Student: An arginine stands out on one helix of this site, beside a run of hydrophobic side chains. The target is a PTS EIIB type-4 domain-containing protein from Desulfovibrio, and the binder is a 70-residue miniprotein.

Target: MWFRVDNRLVHGQVIEAWLPYTGAKHLVVANDELATDLLRRQIVELAIPQRVITHFIPVRELAATLDACGDDSFVLFANCQDARRACDEGIEMPVLNMGNLHYGPDKLQLLPHVALSAQDREDLRIIQQHLVQLDFRCVPTENVRGSYDQLF

Starting binder: MRVVSRRLRVRRTAGGHYLISIEITVERDDGDREVVLNPEFELRTDDPEELDVYADLLEIAARRALRRLQ

This is the structural model for those sequences.
Amino acid sequence: MWFRVDNRLVHGQVIEAWLPYTGAKHLVVANDELATDLLRRQIVELAIPQRVITHFIPVRELAATLDACGDDSFVLFANCQDARRACDEGIEMPVLNMGNLHYGPDKLQLLPHVALSAQDREDLRIIQQHLVQLDFRCVPTENVRGSYDQLF
Amino acid sequence: MRVVSRRLRVRRTAGGHYLISIEITVERDDGDREVVLNPEFELRTDDPEELDVYADLLEIAARRALRRLQ
């Protein structure tokens, strides 16, 4: 079972790198806004391989969805706050991949693909209190050592 | 069968939305041309990065549709 934070949610790196790498049969997009956006969901579904079943759900439905889908699930959050909400609601995440967190004013640029606001850093600290290991790979073949897990 | 055109189009509408579409035309072995994919969506966004993401998703969908024609 895989968990990733990505401000873009579903895009080319997810579809063509992460989904094949994980072998996931279920793509679970846990995002309150996208769960009710029929147009955007339709476009995403057109791009997903037919072997993958896609679920667009609000974050609060994640536990029930994972009970039904099982360990062959790849879960996406748009931001650290939603991942923290899932942890606080009892979702077990051994590893959380930090996929894309976009540049912005007053953000700490940690990696080319990861910029963290003060709120993001607080959310990640709480996530780590749930014994979640952070994974800073942008793509699955990237080797990023634990030099970044000491920032929180 | 071969692909003779792949056209991604983005147009701003009068209502401040975008029409995003992709059209794929193939040429059959007998020289006839056929449009095999042309989805079009009216996307409401003020974010150019979001527009780029959804346009890229349509391009991915087009490539998948072409592989299924094999």

How do they meet?

Tutor: The binder's helix and fourth strand cover the target's Leu39, Ile43, Leu46 and Ala47, with the target's Arg40, Arg8 and Glu16 nearby. Nothing here is measured: all structures and effects on binding are computed predictions.

Student: What does Arg44Pro/Ala61Gly do to the binder? Strand residue Arg44 makes a backbone hydrogen bond to target Arg40, and helix residue Ala61 rests on target Leu46.

Tutor: The design ranks far worse, with no reliable binding pose. Proline can distort a strand and glycine can loosen a helix, so either could be responsible.

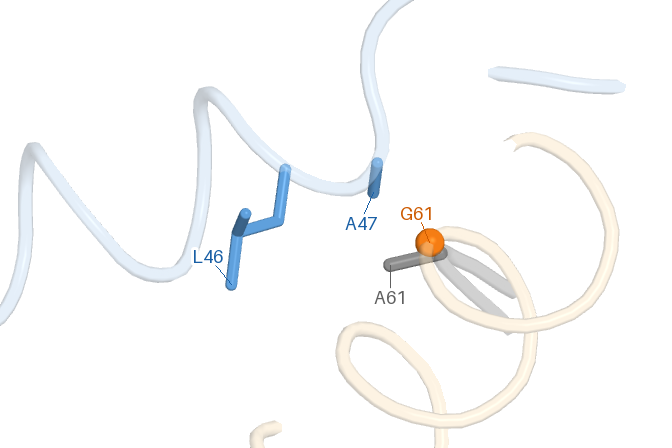
Ala61Gly beside target Leu46 and Ala47, with the old side chain gray, the new one orange and target residues blue. Dashes in these pictures mark polar contacts in a single prediction; the text follows the consensus of the predictions, so the two can differ.

Student: And Val53Asp/Glu59Arg/Arg64Asn, all in the helix? Val53 touches target Arg8, Glu59 has no steady partner, and Arg64 lies against target Ala47 and Pro49.

Tutor: This ranks better and becomes the current lead. Asp53 forms a salt bridge with Arg8, Asn64 hydrogen-bonds to Ala47's backbone, and binder Pro39 reaches target Leu46. Arg59 has no steady contact. The new polar pairings plausibly help, though neither is tested alone.

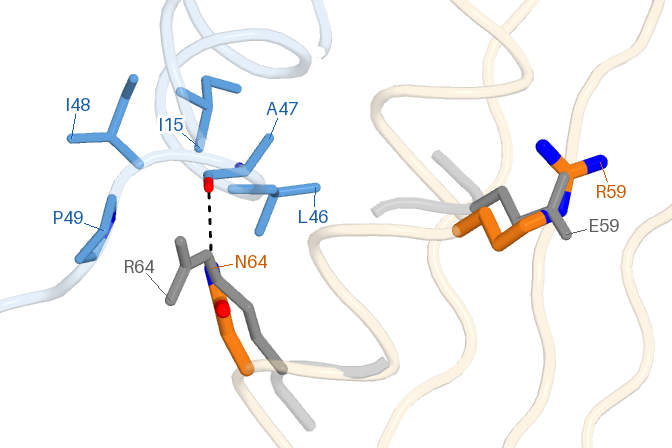
Arg64Asn and Glu59Arg, with target Ile15, Leu46, Ala47 and Pro49.

Student: What about Leu43Trp/Arg68His? In the current lead, strand residue Leu43 leans on target Arg40, and helix residue Arg68 on target Gln50.

Tutor: It ranks far worse, and its placement is uncertain. Tryptophan may be too bulky beside Arg40, or histidine too short to reach Gln50.

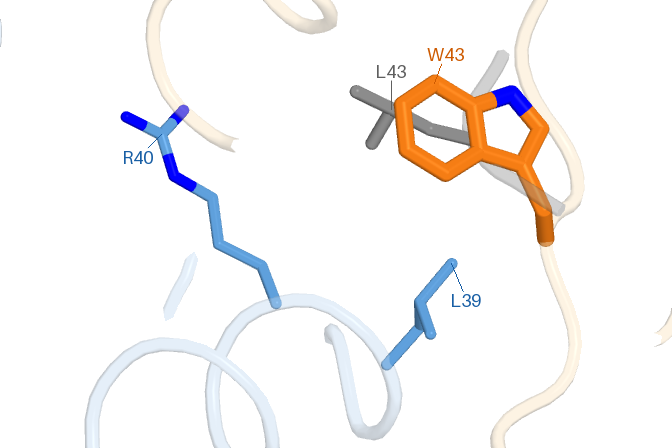
Leu43Trp near target Leu39 and Arg40.

Student: How does Ile20Thr/Glu50Ser/Tyr54Phe fare? Ile20, in the second strand, grazes target Ile43. In the helix, Glu50 pairs with target Arg40, and Tyr54 covers target Arg40, Ile43 and Val44.

Tutor: Far worse in the ranking, without a dependable pose. Serine cannot form the salt bridge, a likely cost, but losing the tyrosine hydroxyl or making position 20 more polar could also matter.

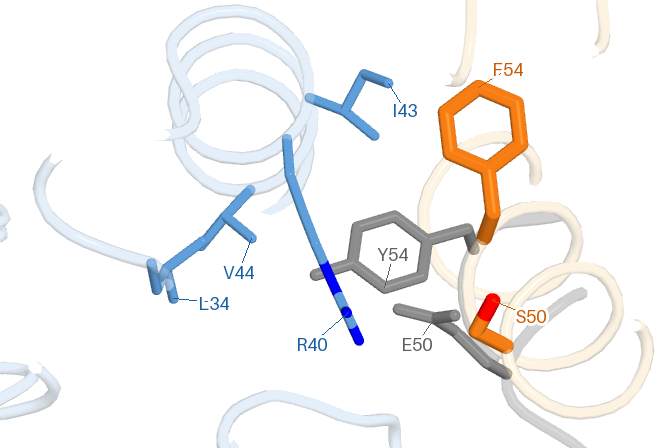
Tyr54Phe and Glu50Ser, with target Leu34, Arg40, Ile43 and Val44.

Student: Take Ile20Trp/Arg63Lys. Ile20 only brushes the target, while helix residue Arg63 forms a salt bridge with target Glu16.

Tutor: That ranks far worse. Lys63 keeps the bridge and Trp20 finds no steady partner, but binder Leu43, Arg44 and Glu50 all lose target Arg40. Perhaps tryptophan's bulk shifts the binder's packing around that arginine.

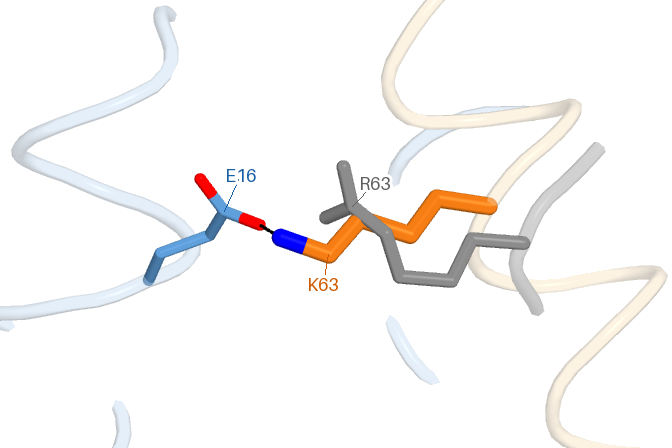
Arg63Lys with target Glu16.

Student: What happens with Ala61Gly/Arg63Glu? These replace the alanine on target Leu46 and the arginine paired with target Glu16.

Tutor: The design ranks better and takes over as the current lead. Gly61 only skims Leu46 and target Ala47, and Glu63 has no steady contact. Binder Asn64 adds a hydrogen bond to Leu46's backbone, Asp53 meets target His11, and Arg59 now pairs with Glu16. Binder Pro39 loses Leu46, while Leu57 and Leu58 lose target Ile43. Glycine may let the helix settle differently, though the credit cannot be divided. Its tolerance here casts suspicion on the earlier Arg44Pro.

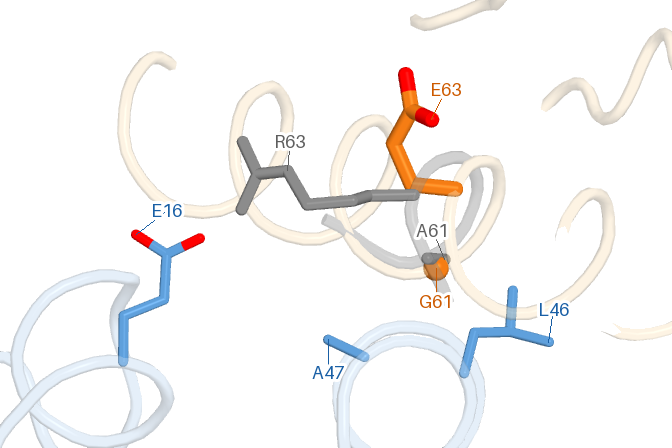
Ala61Gly and Arg63Glu, with target Glu16, Leu46 and Ala47.

Student: Consider Glu42Leu/Glu50Asp/Asn64Met. Strand residue Glu42 grazes target Leu39, Glu50 pairs with target Arg40, and Asn64 bonds to the backbone of target Leu46 and Ala47.

Tutor: The result ranks far worse. Leu42 still just grazes, and Asp50 keeps the bridge. Met64 lies against target Ala47, Ile48 and Pro49 without those hydrogen bonds, plausibly a poor trade. Binder Phe41 also loses target Gln42, Glu49 loses its packing on target Arg8, and Asp53 loses target His11.

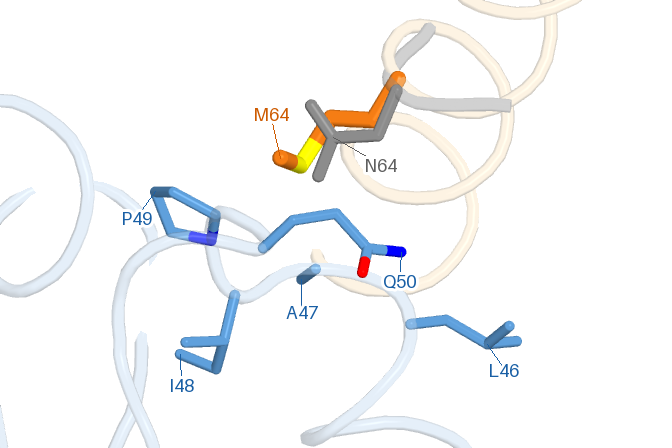
Asn64Met along target Leu46 to Gln50.

Student: And Arg44Pro/Glu49Asp? Arg44 has its backbone bond to target Arg40. Helix residue Glu49 packs and forms a salt bridge with target Arg8, and hydrogen-bonds to target His102.

Tutor: This pair ranks far worse. Pro44 keeps the bond and touches Arg40, but the shorter Asp49 holds neither partner, and binder Asp53 slips off target His11. Lost reach or a strained strand could explain it.

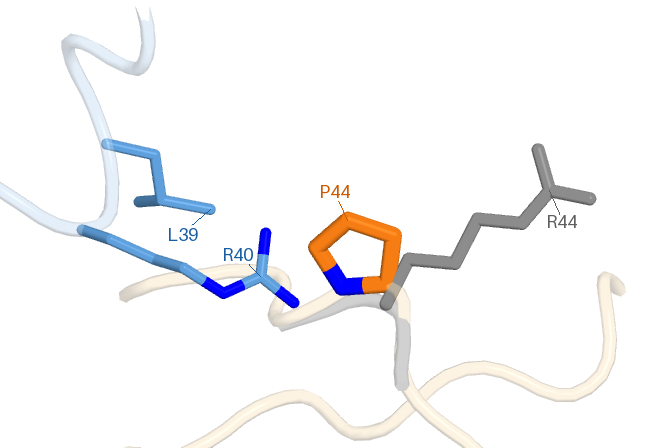
Arg44Pro near target Leu39 and Arg40.

Student: What of Phe41Tyr/Glu42Lys/Asp53Pro? Strand residue Phe41 sits against target Leu39, Gln42, Ile43 and Leu46. Glu42 brushes Leu39, and Asp53 engages target Arg8 and His11.

Tutor: It ranks far worse, and no convincing pose emerges. Proline removes a salt bridge and can break the helix, while tyrosine brings a hydroxyl to a largely hydrophobic patch. Either might suffice, and lysine's part is unknown.

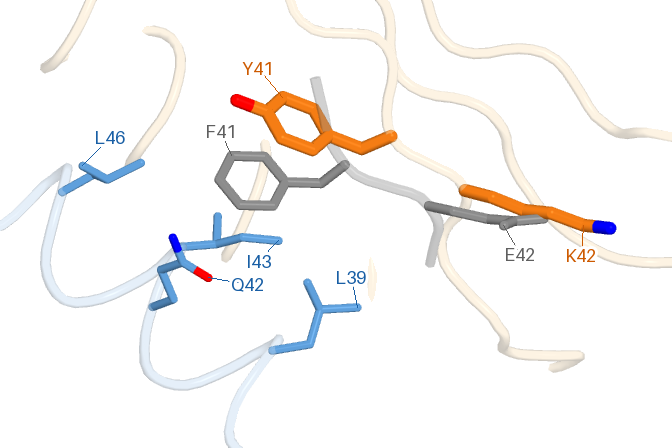
Phe41Tyr and Glu42Lys laid onto the earlier design's pose, with target Leu39, Gln42, Ile43 and Leu46.

Student: How about Ile22Arg/Glu49Asp? Ile22, in the second strand, has no steady target contact, and Glu49 holds target Arg8 and His102.

Tutor: The ranking is far worse. Neither new residue holds the target. Binder Leu57 and Leu58 regain target Ile43, but Asp53 loses target His11 and Tyr54 loses target Val44. Besides aspartate's short reach, a charge replacing isoleucine may disturb the binder's core.

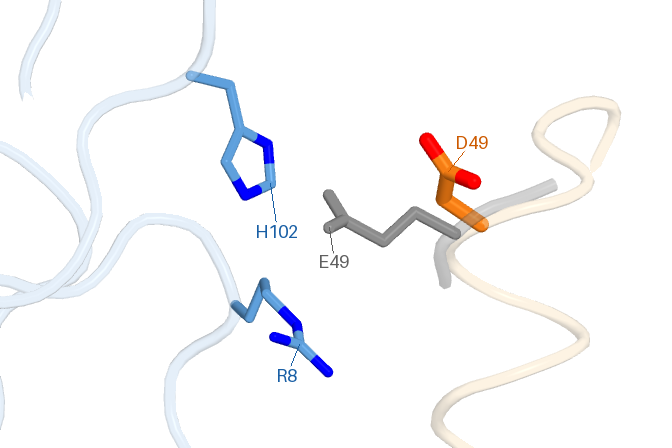
Glu49Asp with target Arg8 and His102.

Student: Where does Glu42Asp/Glu50Lys/Arg59Lys land? Glu42 skims target Leu39, while Glu50 and Arg59 form salt bridges with target Arg40 and Glu16 respectively.

Tutor: It ranks far worse, with no trustworthy pose. Two substitutions conserve charge, but Lys50 puts a positive charge by Arg40, making repulsion the likeliest explanation.

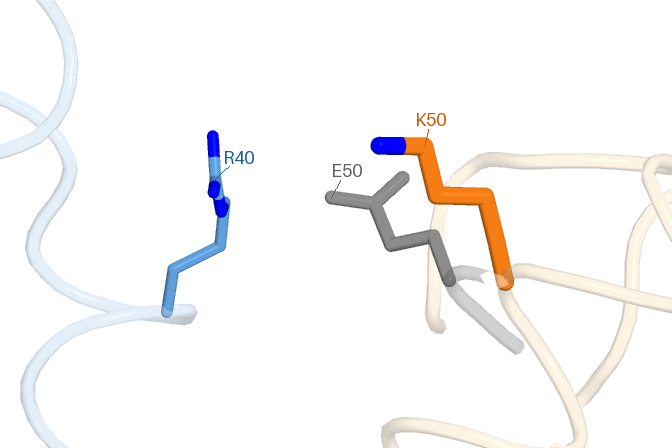
Glu50Lys with target Arg40.

Student: And Asp30Ser/Arg33Val/Glu49Asp? Asp30, in a loop, and Arg33, in the third strand, have no steady target contacts. Glu49 reaches target Arg8 and His102.

Tutor: This one ranks about the same, so the current lead stays. Ser30 and Val33 remain uninvolved, Asp49 merely brushes His102, and binder Phe41 loses target Gln42 and Leu46. The contacts don't explain why it holds up. Glu49 is evidently dispensable in this setting, which points toward Pro44 and Arg22 in the earlier pairs, unless the other substitutions compensate here.

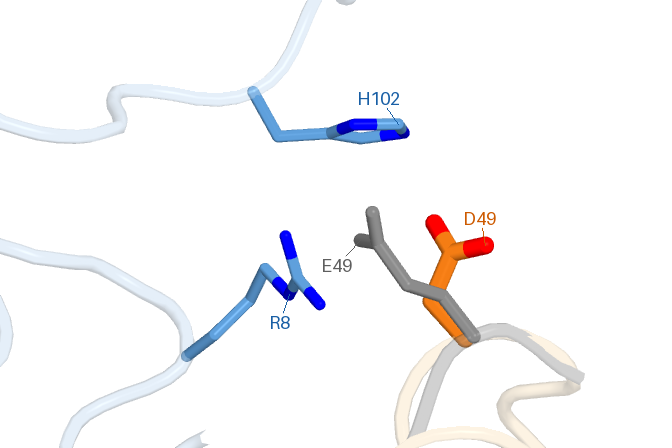
Glu49Asp beside target Arg8 and His102.

Student: What does Arg44Glu/Arg59Ile do? Arg44 bonds to target Arg40 through its backbone, and Arg59 pairs with target Glu16.

Tutor: It ranks worse. Glu44 preserves the backbone bond, but Ile59 has no steady partner, and binder Asp53 loses target His11. The missing salt bridge is a reasonable suspect.

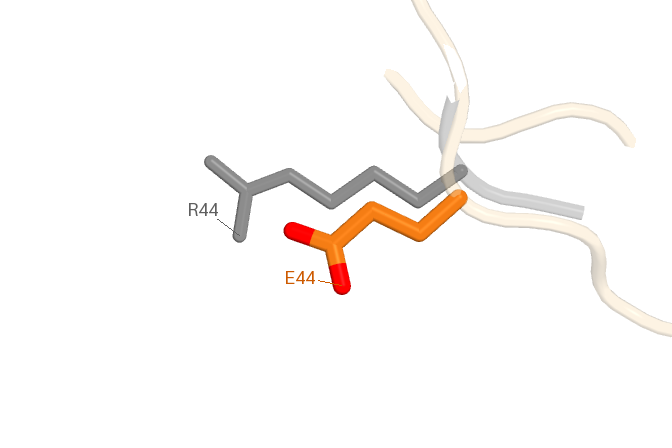
Arg44Glu, with no target residue close enough to be drawn.

Student: Take Leu43Phe/Leu57Gly/Asn64Asp. Leu43 touches target Arg40, and helix residue Leu57 nestles among target Val10, His11, Val44 and Ala47. Asn64 bonds to the backbone of target Leu46 and Ala47.

Tutor: These rank far worse together, leaving the pose unresolved. Glycine probably leaves a hydrophobic cavity, aspartate cannot donate hydrogen bonds to backbone carbonyls, and phenylalanine may crowd Arg40.

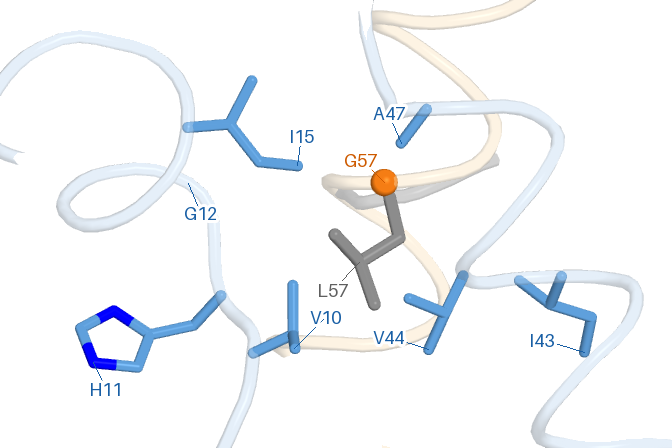
Leu57Gly laid onto the earlier design's pose, with target Val10, His11, Val44 and Ala47 among the residues drawn.

Student: What about Leu43Glu/Glu49Trp? Leu43 rests on target Arg40, and Glu49 meets target Arg8 and His102.

Tutor: The design ranks far worse and lacks a credible pose. Glutamate might seem suited to Arg40, but it sacrifices leucine's hydrophobic packing, and tryptophan may crowd the polar pair.

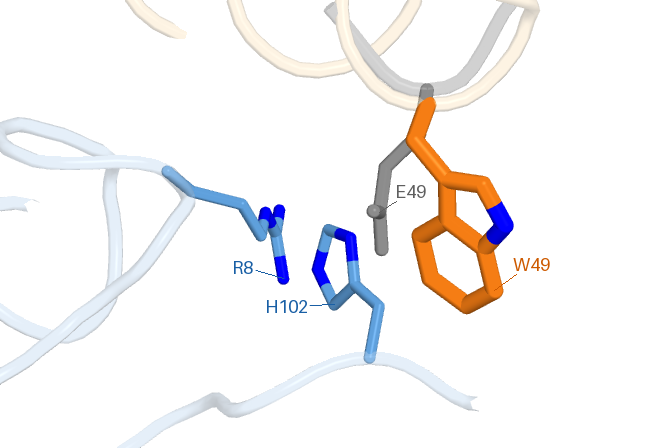
Glu49Trp with target Arg8 and His102.

Student: And Arg44Val/Glu49Lys/Gly61Ala? Arg44 has the backbone bond to target Arg40, Glu49 holds target Arg8 and His102, and Gly61 skims target Leu46 and Ala47.

Tutor: That combination ranks far worse. Val44 keeps the bond, while Lys49 has no steady partner, perhaps repelled by Arg8. Ala61 presses on Leu46, and binder Leu57 and Leu58 regain target Ile43. However, Asn64 loses its bond to Leu46, Asp53 and Leu57 lose target His11, and binder Glu63 comes near the like-charged target Glu16. The methyl group may push the helix back toward its earlier position.

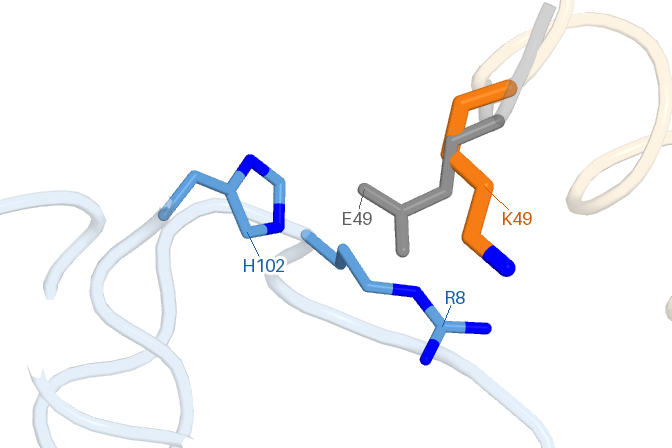
Glu49Lys with target Arg8 and His102.

Student: How does Glu42Pro/Asp53Glu/Leu57Phe fare? Glu42 grazes target Leu39, Asp53 engages target Arg8 and His11, and Leu57 fits among target Val10, His11, Val44 and Ala47.

Tutor: It ranks far worse, with no well-defined pose. Proline may disrupt the strand, and the two larger helix residues may overfill a snug fit.

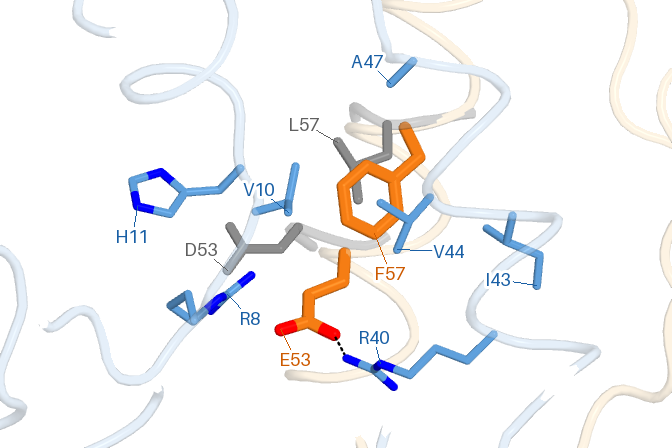
Leu57Phe and Asp53Glu, with target Arg8, Val10, His11, Val44 and Ala47 among the residues drawn.

Student: Which design is best overall?

Tutor: The one carrying Val53Asp/Glu59Arg/Ala61Gly/Arg63Glu/Arg64Asn. It ranks far better than the start, and its interface is confidently predicted.

Final binder: MRVVSRRLRVRRTAGGHYLISIEITVERDDGDREVVLNPEFELRTDDPEELDDYADLLRIGAENALRRLQ

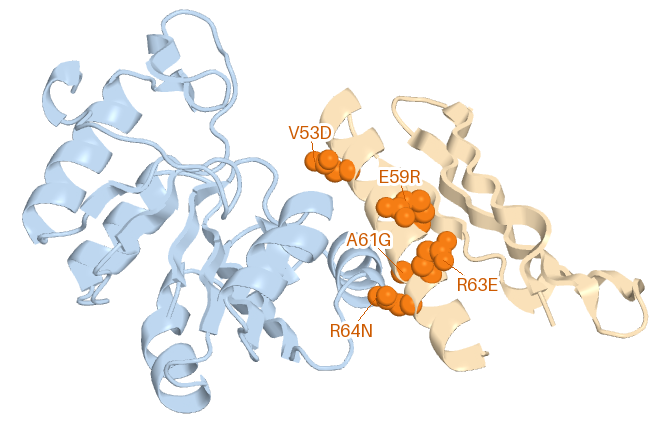
The whole final complex, with the target pale blue, the binder pale orange and the side chains that differ from the start as orange spheres.

Student: So what does this target want from a binder?

Tutor: The predictions favor a hydrophobic center ringed by matched polar groups, although grouped substitutions leave individual roles inferred. The binder's aromatic Phe41 and Tyr54 and medium-sized Leu57 and Ile60 cover the patch around target Ile43, Val44, Leu46 and Ala47. Target Arg40 takes an acid at binder position 50, leucine at 43 and a backbone bond from 44. Target Arg8 suits a short acid at 53, with support from the more negotiable Glu49, and target Glu16 suits arginine at 59. Asparagine at 64 bonds to the target backbone, apparently helped by glycine at 61, and Arg68 meets target Gln50.

The predictions argue against positive charges facing the target's arginines, proline in the contacting strand or mid-helix, and large size changes at binder positions 43 and 57. They also favor keeping the isoleucines at 20 and 22, which probably support the binder's fold.